The target was a Bacillus metalloregulator, a transcription factor of the ArsR/SmtB family.

Target sequence: MKEMYEEITEVLKVLAHPIRLSLVEIMRKKGPTNATTMYGNLQMPQSTISRHLFKLRVAKIITGTRKGLEVFYEITENRTKAILSSLI

Starting antibody Fv: VH: QVQLVQSGAEVKKPGASVKVSCKASGYTFTFYYINWVRQAPGQGLEWMGDIDARDGYKQYDKKFQGRVTMTRDTSISTAYMELSRLRSDDTAVYYCARFVGYDKQKNYLDVWGQGTTVTVSS VL: DIQMTQSPSFLSASVGDRVTITCRASQGINNVLAWYQQKPEKAPKRLIYAASNLESGVPSRFSGSGSGTEFTLTISSLQPEDFATYYCQQLYSTPLTFGQGTKLEIK

Predicted structure:
């Protein structure tokens, strides 16, 4: 029970950034999404988007799958999908 | 309303440092990056760097790396840009700005400070 | 670094003219580009974001187009208040470089 709250707290901490919320919302709406789409949607630099995608990946909120020369990102944390659909 | 208000004009000698402040109001300061852009007299716009107001993460143009320091104080919603070892060609108007483009459904605007004139002369 | 080259650097036109300003990126920047207007002694004002999206409160005579490396700002019928300097900026890769500017003057 306490270990579960620690895990949930960590997920919430990582989601507590407007850029990271925006990234996961794009993935929730569109499913697997490449980085090029994220740059266009957010109008932010590659280095900024990559930094926030990395934070989401380390927290195991998303995963990346290589398809040819591109990486497609998608939400793997089911509680994140539920949280976003409730709040947004 | 959303605004960025900068500190006043500065006159400095070569070799000195200047620290320009940029106070945000009308929005949640920690939600956005603050960018610093300068413009020498009669010249174009030059991006200097940015800072994530949430965690203080910074990115500088290489031209200024080693001379520029960007910081913020979240308790007073203020960003700072300090430029050291000033030269005469650092004479410019320095702007802070918030660039926003990641929610097409909301009425979001870029916001610029009024500018801070820094004059470097001997 | 990505260089942004504007053309022309200087433009003289009459009220009512259709004017076109172009901006070329030294490498692909997707649609991650903004256009700004700057009047003397004033901070820049964003007109266009995401290459083609008109900022709220900007007159519909302004439009933007392009993707990749070639971008265009068009003013369909020039008004007296449009005489200013115009800049493009790429926001795709740091440093977030501006074009050198286009000064638009009344003929």
């Amino acid at each position: 029970m306490k270990e579960m709250y620690e895990e949930i707290t960590e997920v919430l901490k990582v989601l507590a950034h407007p850029i990271r919320l925006s990234l996961v919302e794009i993935m929730r709406k569109k499913g697997p999404t490449n980085a090029t789409t994220m740059y266009g949607n957010l109008q932010m630099p590659q280095s900024t988007i990559s930094r926030h995608l990395f934070k989401l990946r380390v927290a195991k909120i998303i995963t990346g799958t290589r398809k040819g020369l591109e990486v497609f990102y998608e939400i793997t944390e089911n509680r994140t999908k539920a949280i976003l659909s409730s709040l947004i | 309303q959303v605004q960025l208000v900068q500190s006043g004009a500065e006159v400095k000698k070569p070799g000195a440092s200047v620290k320009v402040s940029c106070k945000a109001s009308g929005y949640t300061f920690t939600f956005y990056y603050i960018n610093w852009v300068r413009q020498a007299p009669g010249q174009g716009l030059e991006w200097m760097g940015d800072i994530d107001a949430r965690d203080g993460y910074k990115q500088y143009d290489k031209k200024f790396q080693g001379r520029v320091t960007m910081t913020r104080d979240t308790s007073i919603s203020t960003a700072y840009m300090e430029l050291s070892r000033l030269r005469s060609d650092d004479t410019a108007v320095y702007y802070c700005a918030r660039f926003v483009g990641y929610d097409k459904q909301k009425n979001y605007l870029d916001v610029w400070g009024q500018g801070t004139t820094v004059t470097v002369s001997s | 670094d990505i260089q942004m080259t504007q053309s022309p650097s200087f433009l003289s036109a009459s009220v009512g003219d259709r004017v076109t300003i172009t901006c070329r990126a030294s490498q692909g920047i997707n649609n991650v580009l903004a256009w700004y207007q700057q009047k003397p002694e004033k901070a820049p004002k964003r007109l266009i974001y995401a290459a083609s999206n008109l900022e709220s409160g900007v007159p519909s005579r302004f439009s933007g187009s392009g993707s990749g490396t070639e971008f265009t700002l068009t003013i369909s019928s020039l008004q007296p208040e449009d005489f200013a300097t115009y800049y493009c900026q790429q926001l795709y890769s740091t440093p977030l470089t501006f074009g050198q500017g286009t000064k638009l003057e009344i003929k």

None of these binders was made or assayed, so every structure and outcome is a prediction.

The first candidate combined heavy Y33S and heavy Y102S (numbered sequentially along each chain). Heavy Y33 had packed against target I19 and T48 and hydrogen-bonded to R51 and H52, while heavy Y102 had rested on target L42. With both mutations, binding was expected to decrease relative to the start, which remained the working design. Heavy S33 made no lasting contact, and heavy S102 only grazed target L42. Serine was probably too short to replace a ring at one or both sites.

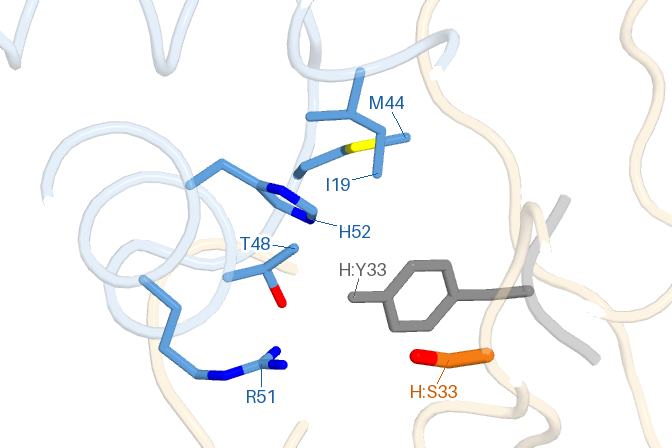
Heavy Y33S, with the old side chain gray, the new one orange, and target I19, T48, R51 and H52 blue. Dashes in these pictures mark polar contacts in a single prediction; the text goes by what most predictions agree on, which may be fewer bonds.

Heavy Y102V came with light V32L, where the valine had lain against target Y39 and Q43. In the prediction, the pair seemed to hurt binding badly. The complex could not be modelled reliably, leaving no contacts to explain the loss.

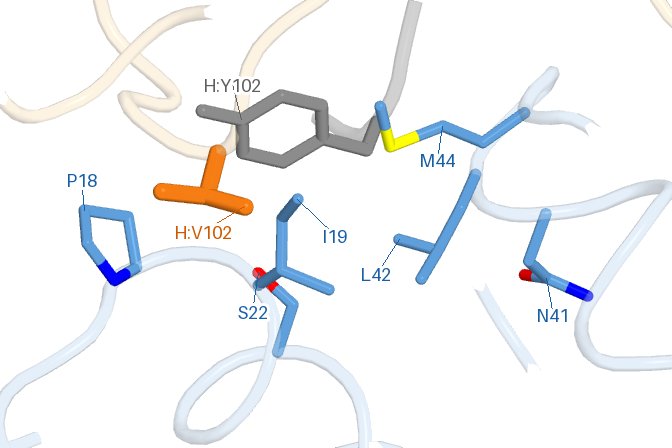
Heavy Y102V, overlaid on the earlier pose near target I19, L42 and M44.

Heavy G101D replaced a CDR-H3 glycine that had brushed target N41, L42 and Q43. Predicted affinity diminished sharply. Again the binding position was uncertain; aspartate may have crowded the interface, buried a charge or disturbed a turn that needed glycine.

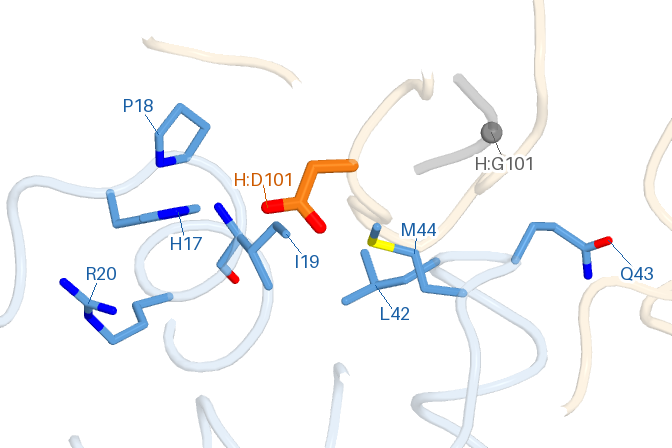
Heavy G101D, overlaid on the earlier pose near target I19, L42, Q43 and M44.

Heavy Y57N and Y102R changed tyrosines that had leaned on target R51 and L42, respectively. Weaker binding was computed. Heavy N57 still reached target R51, but heavy R102 found no stable partner. Target R51 also lost its hydrogen bond to heavy Y33 and its salt bridge to heavy D52, which may have outweighed a new bridge between heavy D55 and target R20.

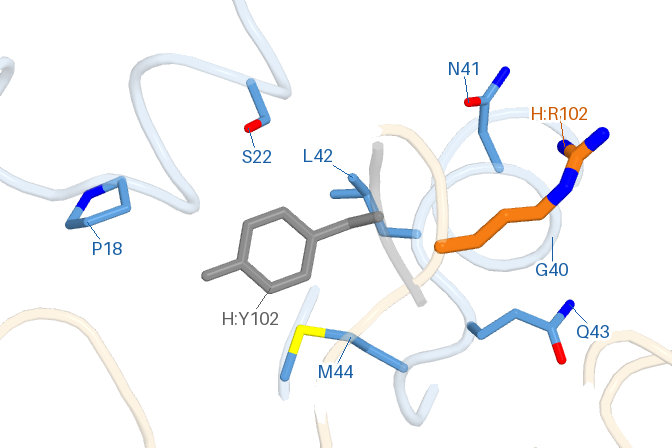
Heavy Y102R beside target N41, L42 and Q43.

The next candidate paired heavy Q59T with light Y92T. The glutamine had hydrogen-bonded to target S47 and T48; the tyrosine had packed against target Y39 and Q46, bonding to Q46 through both backbone and side chain. Binding was expected to stay level, and neither mutation was kept. Heavy T59 fell out of contact, while light T92 retained only the backbone bond. The original side chains therefore seemed dispensable.

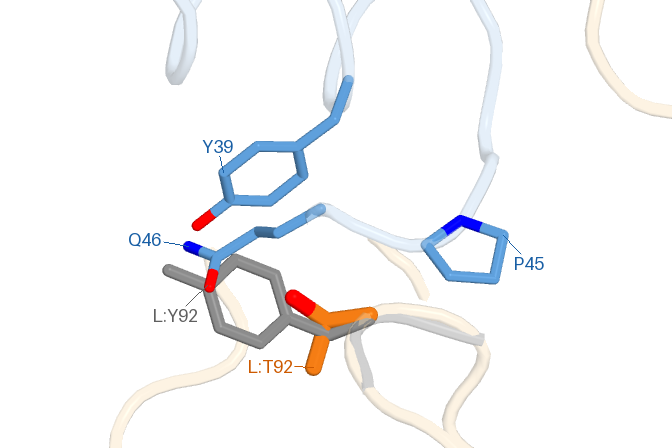
Light Y92T beside target Y39, P45 and Q46.

Light L33T altered a CDR-L1 residue that had only skimmed target Q43. As modelled, it seemed to hurt binding. Its backbone gained a hydrogen bond to Q43, so the contacts did not explain the result. This leucine usually points into the antibody core, where threonine may have supported the loop less well.

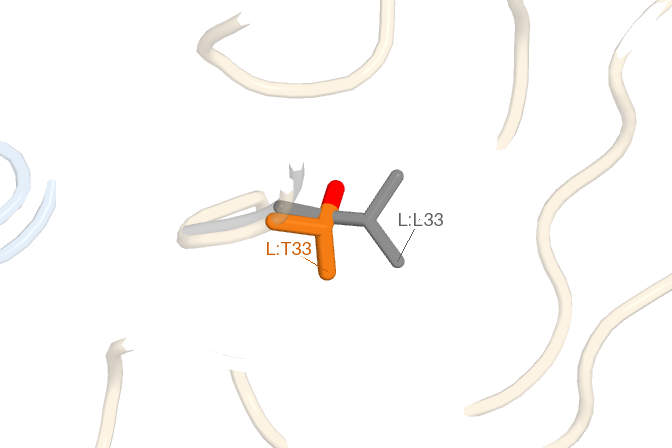
Light L33T, with no target residue near enough to draw.

Light L91R and Y92K changed neighbors in CDR-L3. The leucine had loosely touched target Q43, M44 and P45, and the tyrosine had engaged target Y39 and Q46. Predicted affinity improved, and this became the working design. Light R91 sat as loosely as the leucine, while light K92 kept the tyrosine's packing and backbone bond. Heavy Y102 gained a backbone hydrogen bond with target L42, suggesting a subtly different fit, though neither mutation could be credited alone.

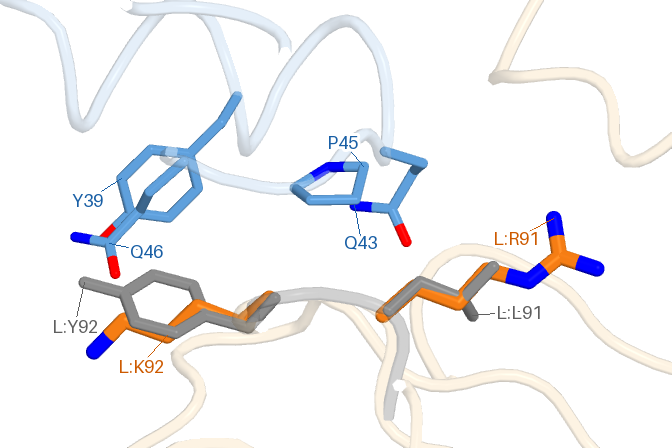
Light L91R and Y92K beside target Y39, Q43, P45 and Q46.

Heavy V100N changed a CDR-H3 residue with no persistent target contact. Computed binding was essentially unaltered, and valine stayed. The asparagine also found no partner. The backbone bond between heavy Y102 and target L42 disappeared, suggesting that it was not essential.

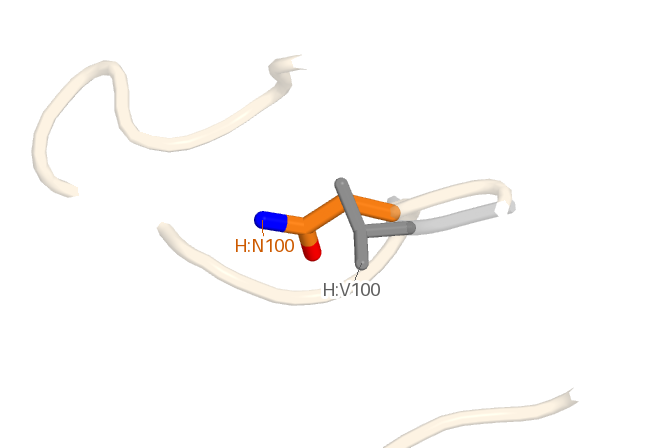
Heavy V100N, with no target residue near enough to draw.

Heavy D103K and K104L replaced residues that had likewise lacked regular contact. Binding was expected to increase, and both mutations entered the working design. Heavy K103 remained unengaged, but heavy L104 settled against target P18, and heavy Y33 gained packing with target M44. Covering the nonpolar proline ring with leucine was a plausible source of the gain, although that mutation was never tried alone.

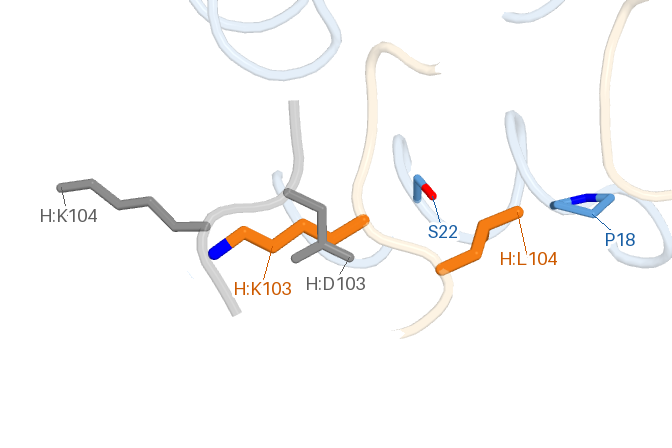
Heavy D103K and K104L near target P18 and S22, with the old binder overlaid on the new pose.

Heavy G101Y was combined with light N31V. The glycine had lain lightly along target N41 to Q43, and the asparagine had hydrogen-bonded to Q43. The pair seemed to hurt modelled binding. Heavy Y101 packed against target I19 and M44, but heavy Y102 lost its own contact with I19, and light V31 merely grazed target Q43. The added ring may have displaced its neighbor, while valine's side chain could not replace the hydrogen bond.

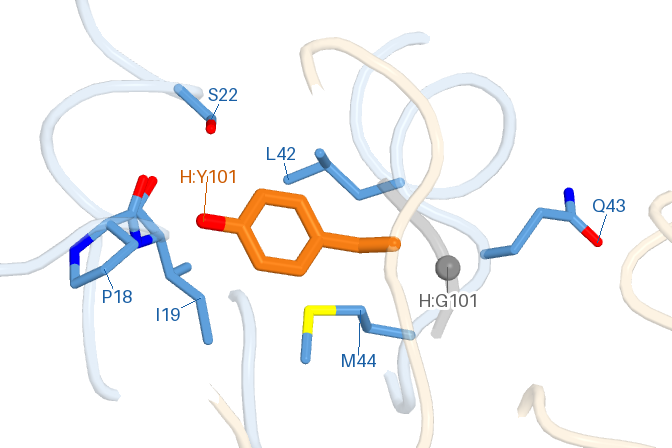
Heavy G101Y beside target I19, L42 and M44.

Heavy Q105L changed a glutamine without a regular partner on the target. Predicted affinity was retained, and the mutation was not adopted. The leucine made no lasting contact either, and heavy Y102 lost packing with target I19 and M44 at no apparent cost. Extra hydrophobicity probably offered little without a surface to cover.

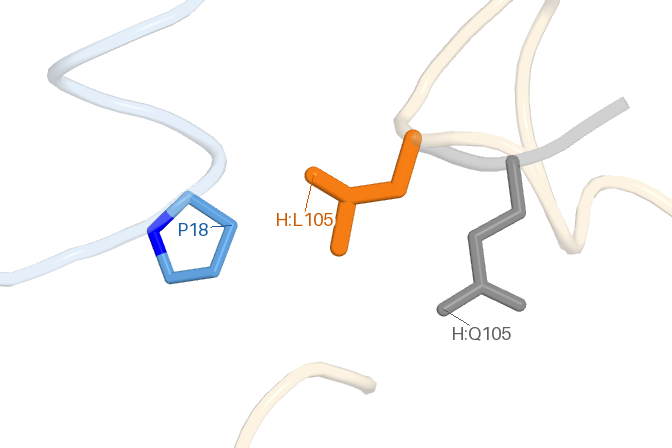
Heavy Q105L near target P18.

Heavy D55N and light S93G changed an aspartate salt-bridged to target R51 and a serine with no consistent contact. The computation gave weaker binding. Heavy N55 only brushed target K55, as light G93 did target P45. Target R51 gained a hydrogen bond to heavy Q59 but lost its bonds to heavy Y33 and D52, and heavy R54 approached the like charge of target R20. Removing an acid probably unsettled this basic patch, though the glycine may have contributed.

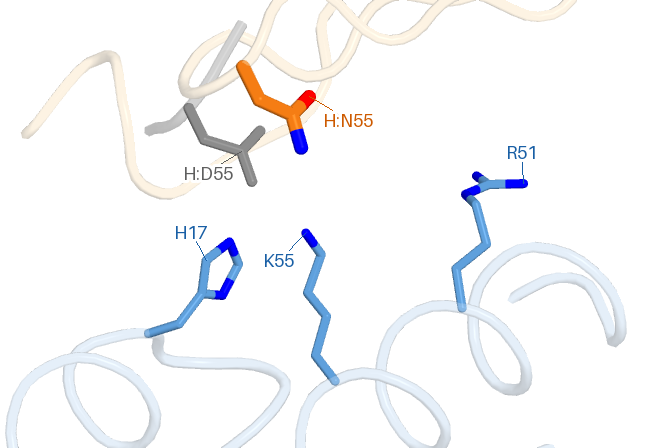
Heavy D55N beside target H17, R51 and K55.

Light R91I and T94Q replaced the arginine loosely adjoining target Q43 to P45 and a threonine resting on P45. Binding was expected to decrease. Yet light I91 packed against target M44 and P45, and light Q94 kept P45 while bonding to target S47. Heavy Y33 lost target M44 and heavy Q59 lost target T48, but these mixed changes gave no clear explanation.

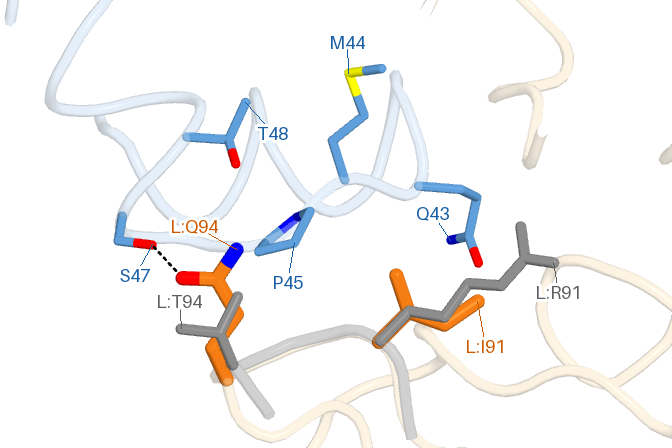
Light R91I and T94Q beside target M44, P45 and S47.

Heavy R54E reversed the charge of a CDR-H2 residue that had packed against target H17 and hydrogen-bonded to the backbone of A16. Predicted affinity improved, and the mutation joined the working design. Heavy E54 kept the packing and formed salt bridges with target R20 and K55, while heavy D55 also reached K55. An acid presumably suited these positive surroundings better than arginine did.

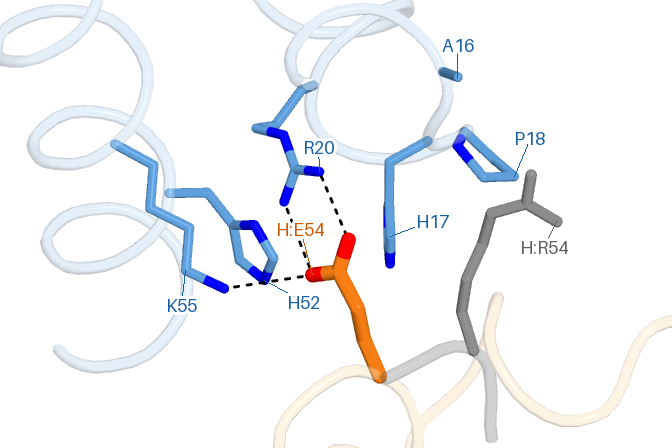
Heavy R54E beside target A16, H17, R20 and K55.

Heavy F31N and E54D changed a phenylalanine lying on target P18 and the glutamate contacting target H17, R20 and K55. Modelled binding seemed indifferent to the pair, and the working design stood. Heavy N31 still covered target P18, so an aromatic ring appeared unnecessary. Heavy D54 kept target H17 but lost the salt bridges.

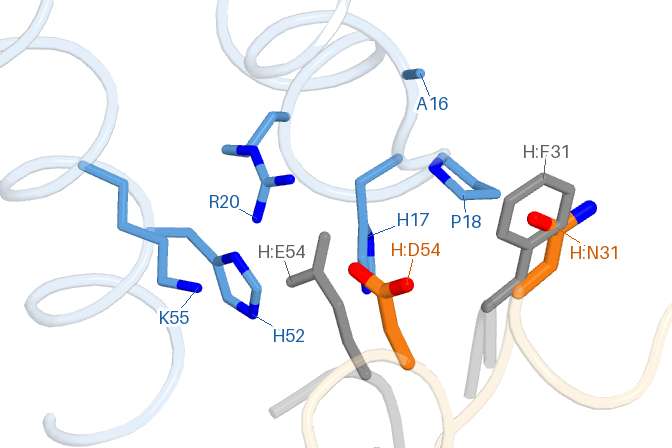
Heavy F31N and E54D beside target H17, P18, R20 and K55.

Heavy E54D was then tried alone, shortening the same bridging glutamate. Predicted affinity held, and glutamate stayed. The bridges again vanished, while hydrogen bonds returned from heavy D52 to target H17 and from heavy Q59 to target T48. Either these compensated, or exchanging positive for negative charge at heavy 54 mattered more than any particular bridge.

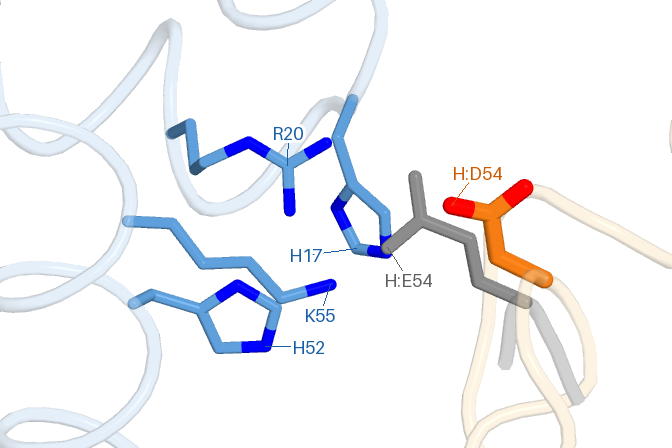
Heavy E54D beside target H17, R20 and K55.

Heavy D55E came with light A50D. The aspartate had bridged to target R51 and K55; the alanine had packed against target Q43 and bonded to it through its own backbone. Much weaker binding was computed. Heavy E55 kept its bridges, light D50 bonded to target Q43 through its side chain instead, and heavy E54 slipped off target H17. These shifts hardly explained so large a loss, though burying a charge at light 50 may have been costly.

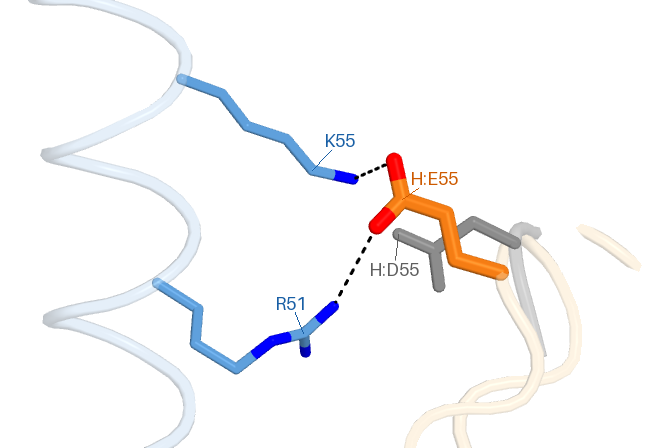
Heavy D55E beside target R51 and K55.

The best design overall carried heavy R54E, D103K and K104L with light L91R and Y92K. It was predicted to bind far better than the start, with a confidently modelled interface.

Final sequence: VH: QVQLVQSGAEVKKPGASVKVSCKASGYTFTFYYINWVRQAPGQGLEWMGDIDAEDGYKQYDKKFQGRVTMTRDTSISTAYMELSRLRSDDTAVYYCARFVGYKLQKNYLDVWGQGTTVTVSS VL: DIQMTQSPSFLSASVGDRVTITCRASQGINNVLAWYQQKPEKAPKRLIYAASNLESGVPSRFSGSGSGTEFTLTISSLQPEDFATYYCQQRKSTPLTFGQGTKLEIK

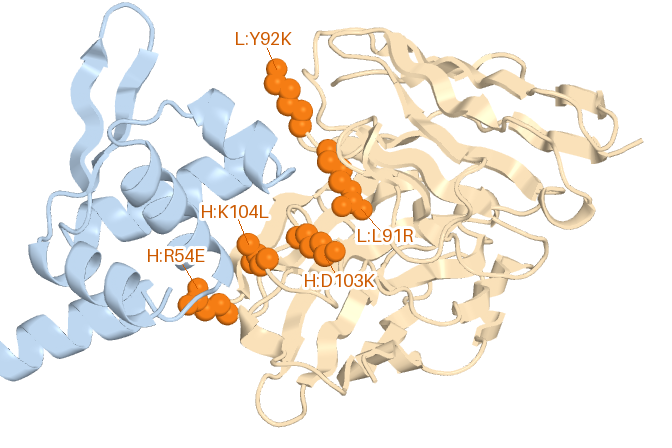
The final complex, with the target pale blue, the binder pale orange and the side chains differing from the start as orange spheres.

Taken together, the predictions favored acids at heavy 52, 54 and 55 facing target R20, R51 and K55, with either glutamate or aspartate at heavy 54. They favored keeping heavy Y33, which combined packing with hydrogen bonds to target R51 and H52, along with heavy Y57 and Y102, although these tyrosines were only replaced in paired mutations. Target P18 was covered by nonpolar heavy L104 and by heavy 31, where phenylalanine or asparagine served.

On the light chain, the favored arrangement placed polar N31 and small, uncharged V32 and A50 around target Q43, with light T94 and L96 against target P45. Light R91 and K92 were favored as a pair, and the backbone bond from light 92 to target Q46 survived every side chain tried. Heavy 59, 100 and 105 appeared tolerant. The changes to avoid, several seen only in combination, were a positive charge at heavy 54, a neutral residue at heavy 55, a charged or bulky replacement for heavy G101, threonine at light 33 and an acid at light 50.